Nanobody recognition of a phage DnaQ-like DNA polymerase III subunit

The surface covered by this nanobody centers on a beta strand of the DnaQ-like DNA polymerase III subunit from an unclassified Caudoviricetes phage. The strand offers backbone hydrogen-bonding groups alongside charged and hydrophobic side chains. Every structure and outcome described here comes from prediction, and none from a binding measurement.

Target sequence: MTKPIYLVWDAETTGIDVHEDRIVQWFMATADAEGNLLDKWQWFINPGIPVPEEASAVHGLTTEWLQENGQDPKEALNEIRLVFLENLDLIHVAFNMAFDLSILDAEFKRHSVSENFGSYMRDKARLVDAIVIDRHHDKYRKGKRTLEAQAKHYGVPFNPDEAHDAAYDVEATAKVTVKVLEKFGTPTTSEQASWYAEWSRGLQEYLRRSDPDAIVDSEWPLKTKGD

Starting nanobody sequence: DVQLVESGGGLVQPGGSLRLSCAASGRDISRDSVGWFRQAPGKAREFVVAIAANGWTFDAVSLEGRFTISRDNAKNTVYLQINSLRPEDTAVYYCASSPRRGNRISERSYRYDYWGQGTLVTVSS

This is the structural model for those sequences.
Amino acid sequence: MTKPIYLVWDAETTGIDVHEDRIVQWFMATADAEGNLLDKWQWFINPGIPVPEEASAVHGLTTEWLQENGQDPKEALNEIRLVFLENLDLIHVAFNMAFDLSILDAEFKRHSVSENFGSYMRDKARLVDAIVIDRHHDKYRKGKRTLEAQAKHYGVPFNPDEAHDAAYDVEATAKVTVKVLEKFGTPTTSEQASWYAEWSRGLQEYLRRSDPDAIVDSEWPLKTKGD
Amino acid sequence: DVQLVESGGGLVQPGGSLRLSCAASGRDISRDSVGWFRQAPGKAREFVVAIAANGWTFDAVSLEGRFTISRDNAKNTVYLQINSLRPEDTAVYYCASSPRRGNRISERSYRYDYWGQGTLVTVSS
């Protein structure tokens, strides 16, 4: 019998502001040692605010569709929380995890589901973010570091025709993560936080060459500024 | 007492279609995750397709989209539409439900609490 090793998660949202934007789709799955998905969960959530056209253009979910088909946020978030609680002992995976965890934490607070979920995950969970690990160990590789680019780099099959399926993208995330961990080992959450902070400071210095007031938030896996 | 009863199996020709039914009694399955599994002679039981309480569905990639699940909550019944039948689709088909995690779809049979007795589908060679 195949044993779950990873819990992989992914969100679609109204926008990129982890403190103000809302989750419109949450997908999570357990995965085995090879990154094959086992148990899968998907929620579509009515965010209670309009979905901007630019967000809908990316993920295909419209204000009207979510009003008719989306679940109540508090109900969905309570269900999501239970899946996390049942799988706390697994290695938790997201691609660009600070976004997903921070917006989920804000939603839990907004809907009175949990006041401390994000900080609990940061402090107690085994967390892995392939982009943080890859970028730290292979600093000089040129080009994009998107999920598709990493899949190609690590030899994970990636069919563009299936890239619009949430289960497909999460499985690709799991498989890329397995390859990254095989190559570089499994770091601690604290090590990744340090690597992210180092990268963030470097990016901020670069951006300040054009915009002296540029700020790059250096927190990972949880953005707490604006609480 | 909870019962799941499959029906609609039988002998069909290759290329044909068949619709199986899974009628539930003893509990309302409208908020359950319901899956179809099959077991060919001499083989392990395998996942076919499932539907979650919120309506999303997931089918086994190897079956190439030939299997479609639907739910009629008014009749407390779930259906499996099988198209383009092949001899290798010959199997006993089981429905199964998971009440505690209605939005979970699992390919693993142990995740399902209630099982029907199965209905035989035979595709002539």
């Amino acid at each position: 019998m195949t044993k779950p090793i990873y819990l992989v998660w992914d969100a679609e949202t109204t926008g990129i502001d982890v403190h103000e934007d809302r989750i419109v789709q949450w997908f999570m799955a357990t995965a085995d040692a090879e990154g094959n998905l086992l148990d899968k969960w998907q929620w579509f959530i009515n965010p209670g605010i309009p979905v901007p056209e630019e967000a809908s253009a990316v993920h295909g979910l419209t204000t009207e569709w979510l009003q008719e088909n989306g679940q109540d946020p508090k109900e969905a978030l309570n269900e999501i929380r239970l899946v996390f609680l049942e799988n706390l002992d697994l290695i938790h995976v997201a691609f660009n995890m600070a976004f997903d965890l921070s917006i989920l934490d804000a939603e839990f607070k907004r809907h009175s589901v949990s006041e401390n979920f994000g900080s609990y995950m940061r402090d107690k969970a085994r967390l892995v973010d392939a982009i943080v690990i890859d970028r730290h160990h292979d600093k000089y590789r040129k080009g994009k570091r998107t999920l598709e680019a990493q899949a190609k780099h690590y030899g994970v099959p990636f069919n563009p025709d299936e890239a619009h399926d949430a289960a497909y993208d999460v499985e690709a995330t799991a498989k890329v993560t397995v390859k990254v961990l095989e190559k570089f080992g499994t770091p601690t959450t604290s090590e990744q936080a340090s690597w992210y902070a180092e990268w963030s400071r470097g990016l901020q210095e670069y951006l300040r060459r054009s915009d002296p007031d540029a700020i790059v938030d250096s927190e990972w896996p949880l953005k707490t500024k604006g609480d | 007492d909870v019962q799941l009863v499959e029906s609609g199996g039988g002998l069909v020709q290759p290329g044909g279609s068949l619709r199986l039914s899974c009628a539930a009694s003893g509990r309302d399955i409208s908020r359950d995750s319901v899956g179809w599994f099959r077991q060919a002679p001499g083989k392990a039981r395998e996942f076919v397709v499932a539907i979650a309480a919120n309506g999303w569905t997931f089918d086994a990639v190897s079956l190439e989209g030939r299997f479609t699940i639907s739910r009629d909550n008014a009749k407390n019944t779930v259906y499996l539409q099988i198209n383009s039948l092949r001899p290798e689709d010959t199997a006993v088909y089981y429905c199964a439900s998971s009440p505690r995690r209605g939005n979970r779809i699992s390919e693993r049979s142990y995740r399902y609490d209630y099982w029907g007795q199965g209905t035989l589908v035979t595709v002539s060679s």

Residues are numbered sequentially along each chain, without an antibody numbering scheme. The nanobody's CDR3 loop runs along target residues Leu38 to Trp41, while CDR2 lies against target Phe27 and Lys40 to Gln42. Each design is compared with the parent sequence, meaning the best one so far.

The first change, R104Y, replaces a CDR3 arginine that rests against target Asp39 and Trp41. It is disfavored by the calculation and is not kept. No reliable binding geometry emerges, so the contacts cannot explain the loss.

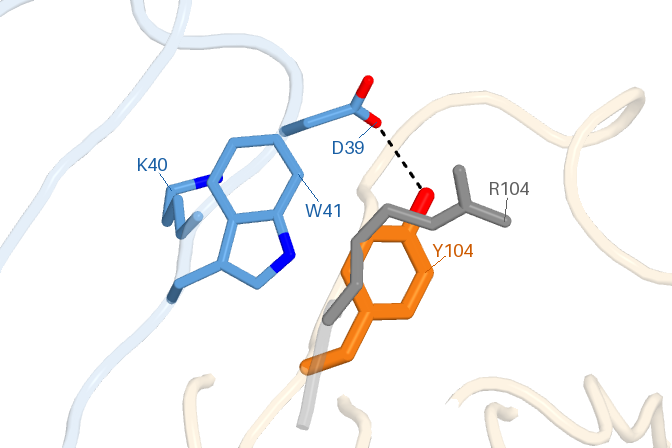
R104Y near target Asp39, Lys40 and Trp41, with the old side chain gray, the new one orange and target residues blue. Each close-up shows one of several predicted models, with close polar atoms joined by dashes; the text counts only contacts that most of the models share.

I105W and R108H alter two CDR3 residues together. Ile105 shares a backbone hydrogen bond with target Lys40, and Arg108 touches target Leu38 and forms a salt bridge with Asp39. The design is a poorer predicted binder, with an uncertain placement. Added bulk or the loss of a dependable positive charge could be responsible.

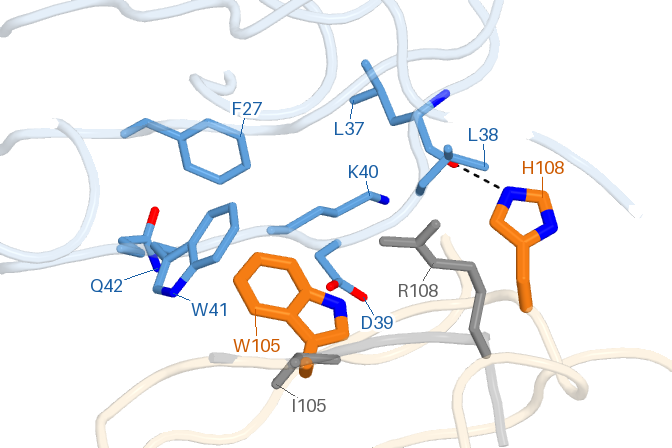
I105W and R108H beside target Phe27 and Leu37 to Gln42.

I105V shortens the residue paired with target Lys40 by one carbon. This is predicted to impair binding, and the complex is poorly defined. Valine can make the same backbone bond, which suggests that the side chain's fit also matters.

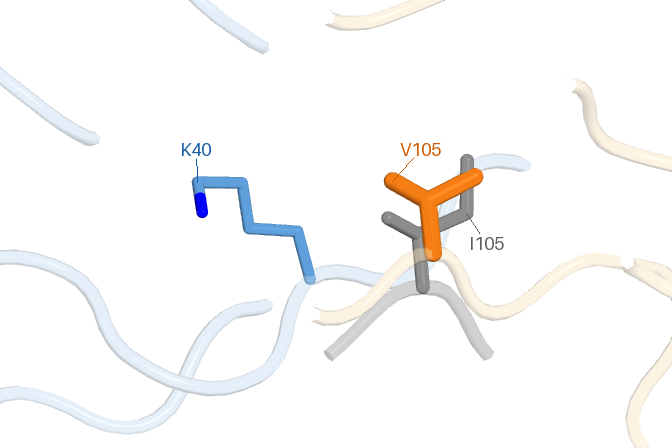
I105V beside target Lys40.

E107M and R108S remove neighboring CDR3 charges that pair with target Lys40 and Asp39, respectively. The calculation disfavors the design and settles on no clear arrangement. Losing the salt bridges is a plausible cause, although the two changes cannot be weighed separately.

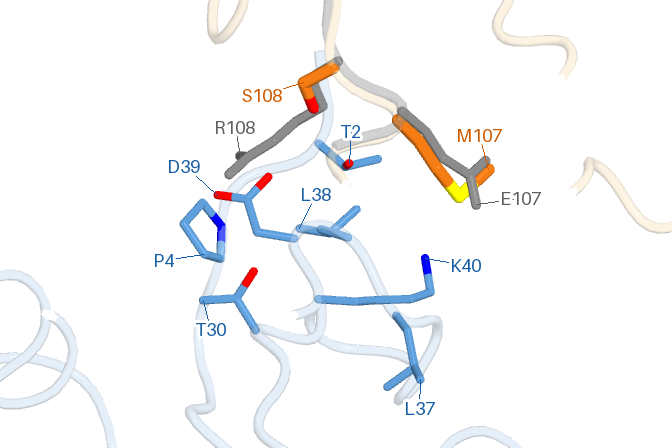
E107M and R108S near target Pro4, Leu38, Asp39 and Lys40.

R104W and S106H put rings in place of the arginine lying on target Asp39 and Trp41 and the CDR3 serine that hydrogen-bonds to Asp39. The result is a poorer predicted binder whose contacts cannot be assigned. Crowding around the aspartate is one possibility.

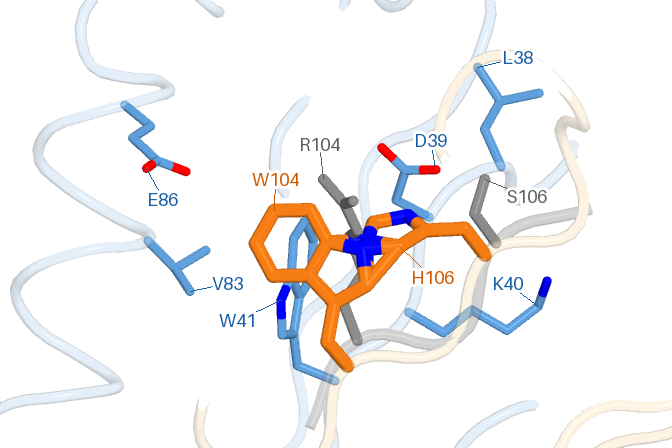
R104W and S106H overlaid on the parent's pose, near target Asp39 and Trp41.

In CDR2, F58L replaces a phenylalanine that lies against target Lys40. The change is predicted to impair binding and leaves the geometry in doubt. A flat aromatic face may suit the lysine's long chain better than branched leucine does.

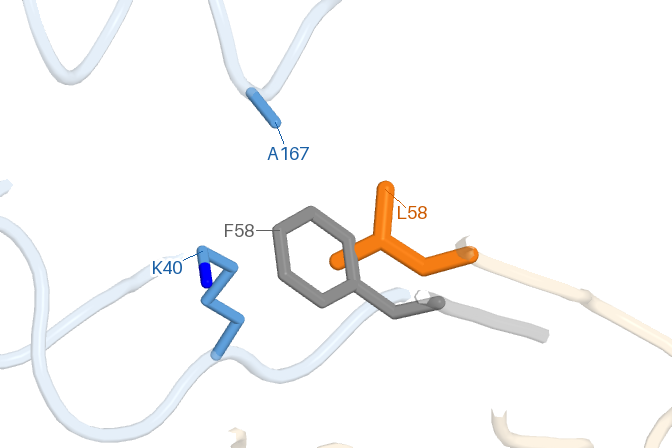
F58L near target Lys40 and Ala167.

S106I exchanges the serine bonded to target Asp39 for a larger, nonpolar residue. It is disfavored by the calculation, so the starting sequence remains the parent. There is no trustworthy structure to inspect, but isoleucine has no hydroxyl to offer the carboxylate, which probably contributes.

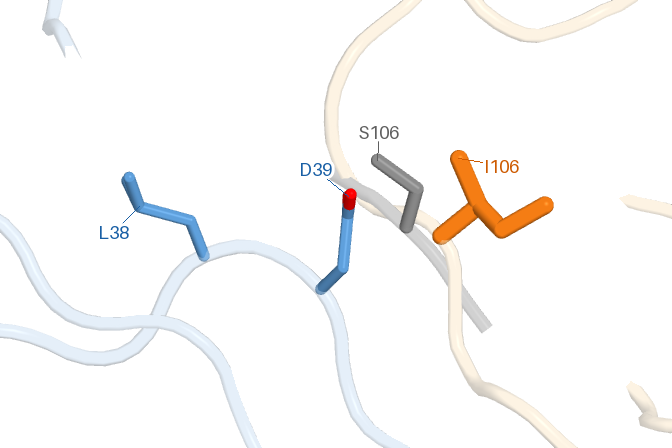
S106I overlaid on the parent's pose, beside target Leu38 and Asp39.

Y110E changes a CDR3 tyrosine that has no consistent contact with the target. This design is a better predicted binder and becomes the parent sequence. Glu110 rests against target Met1. An acidic group may suit the nearby amino terminus, though this contact alone is a thin explanation.

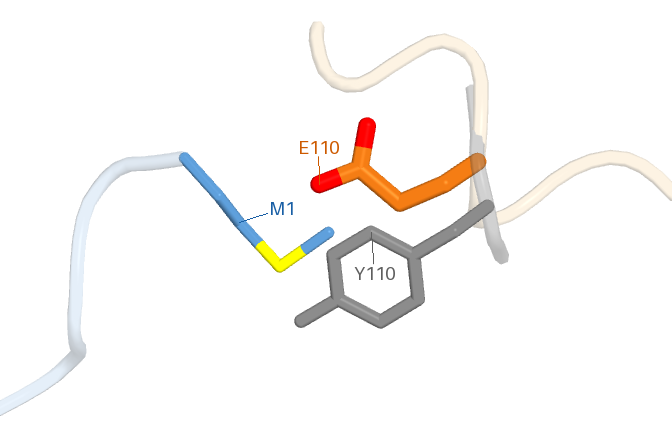
Y110E beside target Met1.

I105D introduces a charge at the isoleucine whose backbone pairs with target Lys40. The calculation strongly disfavors it and finds no dependable placement. Since tryptophan and valine also lose here, the position appears to prefer isoleucine's size and nonpolar shape. Repulsion from target Asp39 may add to the cost.

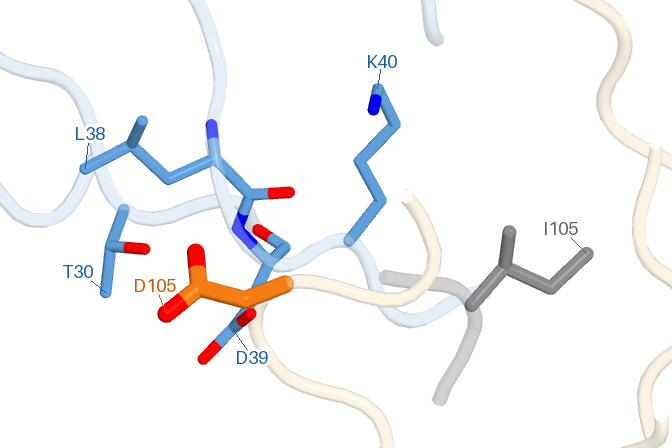
I105D overlaid on the parent's pose, near target Leu38, Asp39 and Lys40.

S106Y and R111G replace two CDR3 partners of target Asp39, the hydrogen-bonded serine and a salt-bridged arginine. Together they are predicted to impair binding severely. The new contacts are uncertain, but the aspartate is probably left less well satisfied.

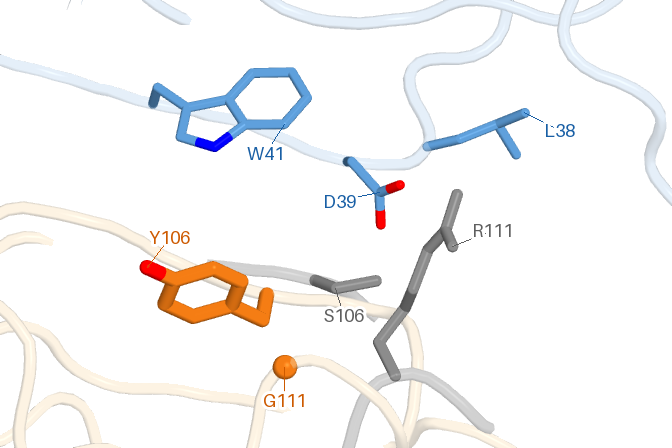
S106Y and R111G near target Leu38, Asp39 and Trp41.

The next design combines N103S and S106M. Asn103, in CDR3, touches target Trp43 and hydrogen-bonds to Glu79, while the nanobody's Ser106 bonds to target Asp39. This is a far poorer predicted binder, without a well-defined complex. Every replacement of Ser106 has come in a losing design, which casts suspicion on the missing hydroxyl without clearing N103S.

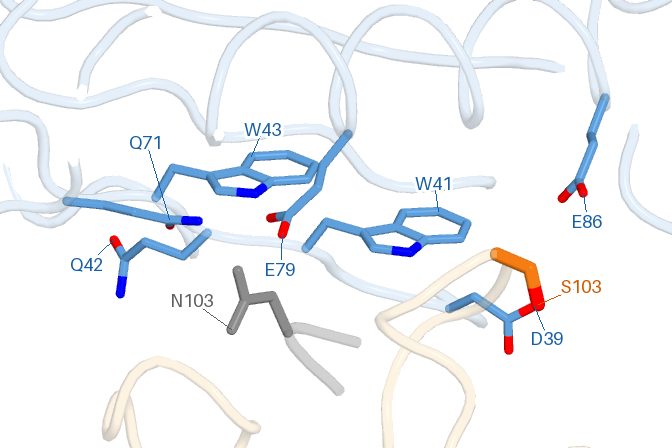
N103S overlaid on the parent's pose, near target Gln42, Trp43, Gln71 and Glu79.

R104Y and E107I are then made together in the parent carrying Y110E. Arg104 lies against target Asp39 and Trp41, and Glu107 forms a salt bridge with target Lys40. The pair is strongly favored by the calculation, and both changes are carried forward.

Tyr104 keeps the arginine's packing partners and adds a hydrogen bond to target Asp39. Ile107 gives up the salt bridge, but nestles against target Leu38 and pairs with its backbone. Elsewhere, Arg108 reaches target Pro4, and CDR2 Asn54 loses its hydrogen bond to the backbone of target Gln42. Isoleucine favors extended conformations and may help lengthen the pairing along the strand. Because R104Y alone is disfavored in the starting sequence, the gain seems to depend on E107I or on the combination, perhaps including Glu110.

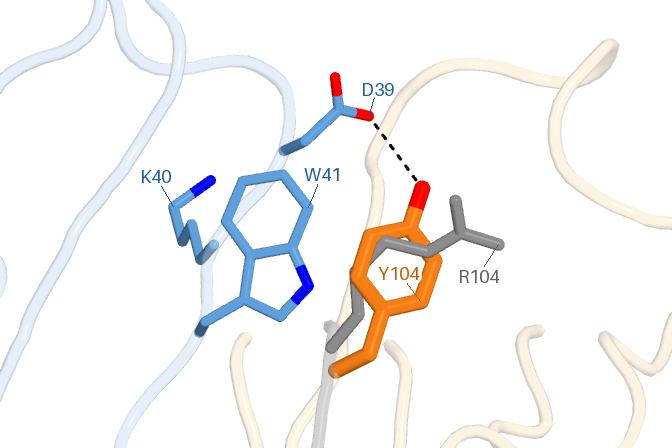
R104Y beside target Asp39, Lys40 and Trp41.

N103G removes a side chain that, in this parent, touches target Trp43 and hydrogen-bonds to target Gln71 and Glu79, while its backbone pairs with target Gln42. The change is predicted to improve binding and joins the parent sequence.

Gly103 retains only the backbone bond. Arg111 now also presses against target Asp39, whereas Tyr104 loses its contacts with that aspartate and CDR2 Trp56 no longer touches target Trp41. The contacts do not readily explain the gain. Glycine's conformational freedom may let the loop follow the strand with less strain.

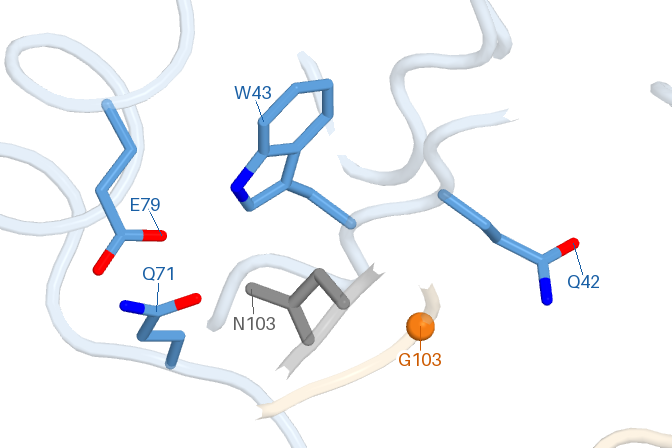
N103G near target Gln42, Trp43, Gln71 and Glu79.

W56F reduces the CDR2 ring that covers target Phe27, Lys40 and Gln42. The design is a much poorer predicted binder and is set aside. Phe56 still meets target Phe27 and Gln42 but misses Lys40. Arg108 and Arg111 also lose their packing against target Pro4 and Asp39, respectively, although Asn54 and Tyr104 recover their earlier hydrogen bonds to the target. The larger indole seems to span this patch more completely.

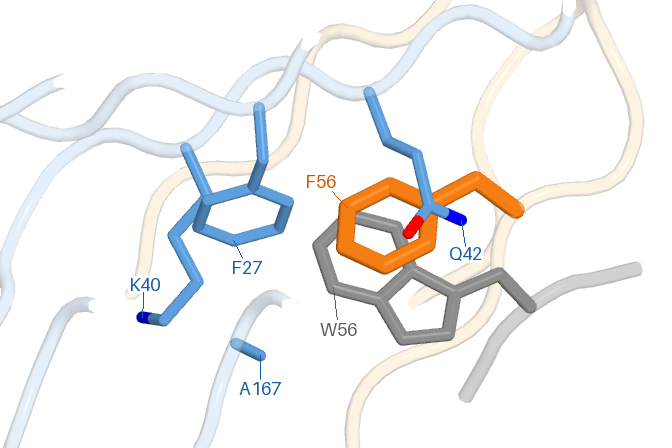
W56F among target Phe27, Lys40, Gln42 and Ala167.

R101L and R111K change two CDR3 arginines. Arg101 has no persistent target contact in this parent, while Arg111 lies against target Asp39 and forms a salt bridge with it. The calculation strongly disfavors the pair, and the parent stands. Leu101 likewise finds no lasting partner, and Lys111 only grazes the aspartate. The nanobody's Asn54 and Tyr104 again recover their hydrogen bonds, and Arg108 leaves target Pro4. Lysine probably cannot reproduce the reach and broad bonding edge of arginine, though an indirect effect of R101L remains possible.

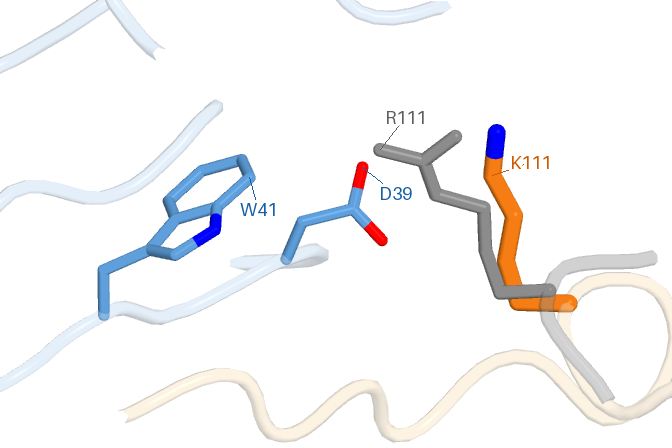
R111K near target Asp39 and Trp41.

The best design overall carries N103G, R104Y, E107I and Y110E. It is a far better predicted binder than the starting nanobody, and its interface is modelled with confidence.

Final sequence: DVQLVESGGGLVQPGGSLRLSCAASGRDISRDSVGWFRQAPGKAREFVVAIAANGWTFDAVSLEGRFTISRDNAKNTVYLQINSLRPEDTAVYYCASSPRRGGYISIRSERYDYWGQGTLVTVSS

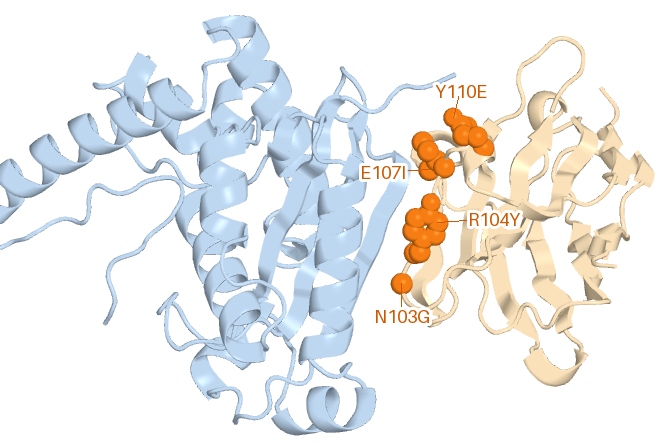
The final complex, with the target pale blue, the nanobody pale orange and the side chains that differ from the start shown as orange spheres.

Against this target, the predictions favor a CDR3 that pairs backbone to backbone with the strand, joining nanobody positions 103, 105 and 107 to target Gln42, Lys40 and Leu38. They favor glycine at 103, isoleucine at 105, and isoleucine at 107 together with a tyrosine at 104 that lies on target Trp41. Target Asp39 is best served by a small hydroxyl at nanobody position 106 and arginines at 108 and 111. In CDR2, tryptophan at 56 and phenylalanine at 58 give aromatic cover around target Lys40. Glutamate is preferred to tyrosine at nanobody position 110, although it has no steady contact in the final interface.

The predictions argue against shrinking the CDR2 aromatics, resizing or charging Ile105, putting bulk at 106, or introducing Tyr104 by itself. Designs that give up Arg108 or Arg111 also lose, though always alongside another change. The side-chain bonds of the nanobody's Asn54, Asn103 and Glu107 appear expendable when the backbone pairing, the aromatic cover and the serine and arginines around target Asp39 are in place.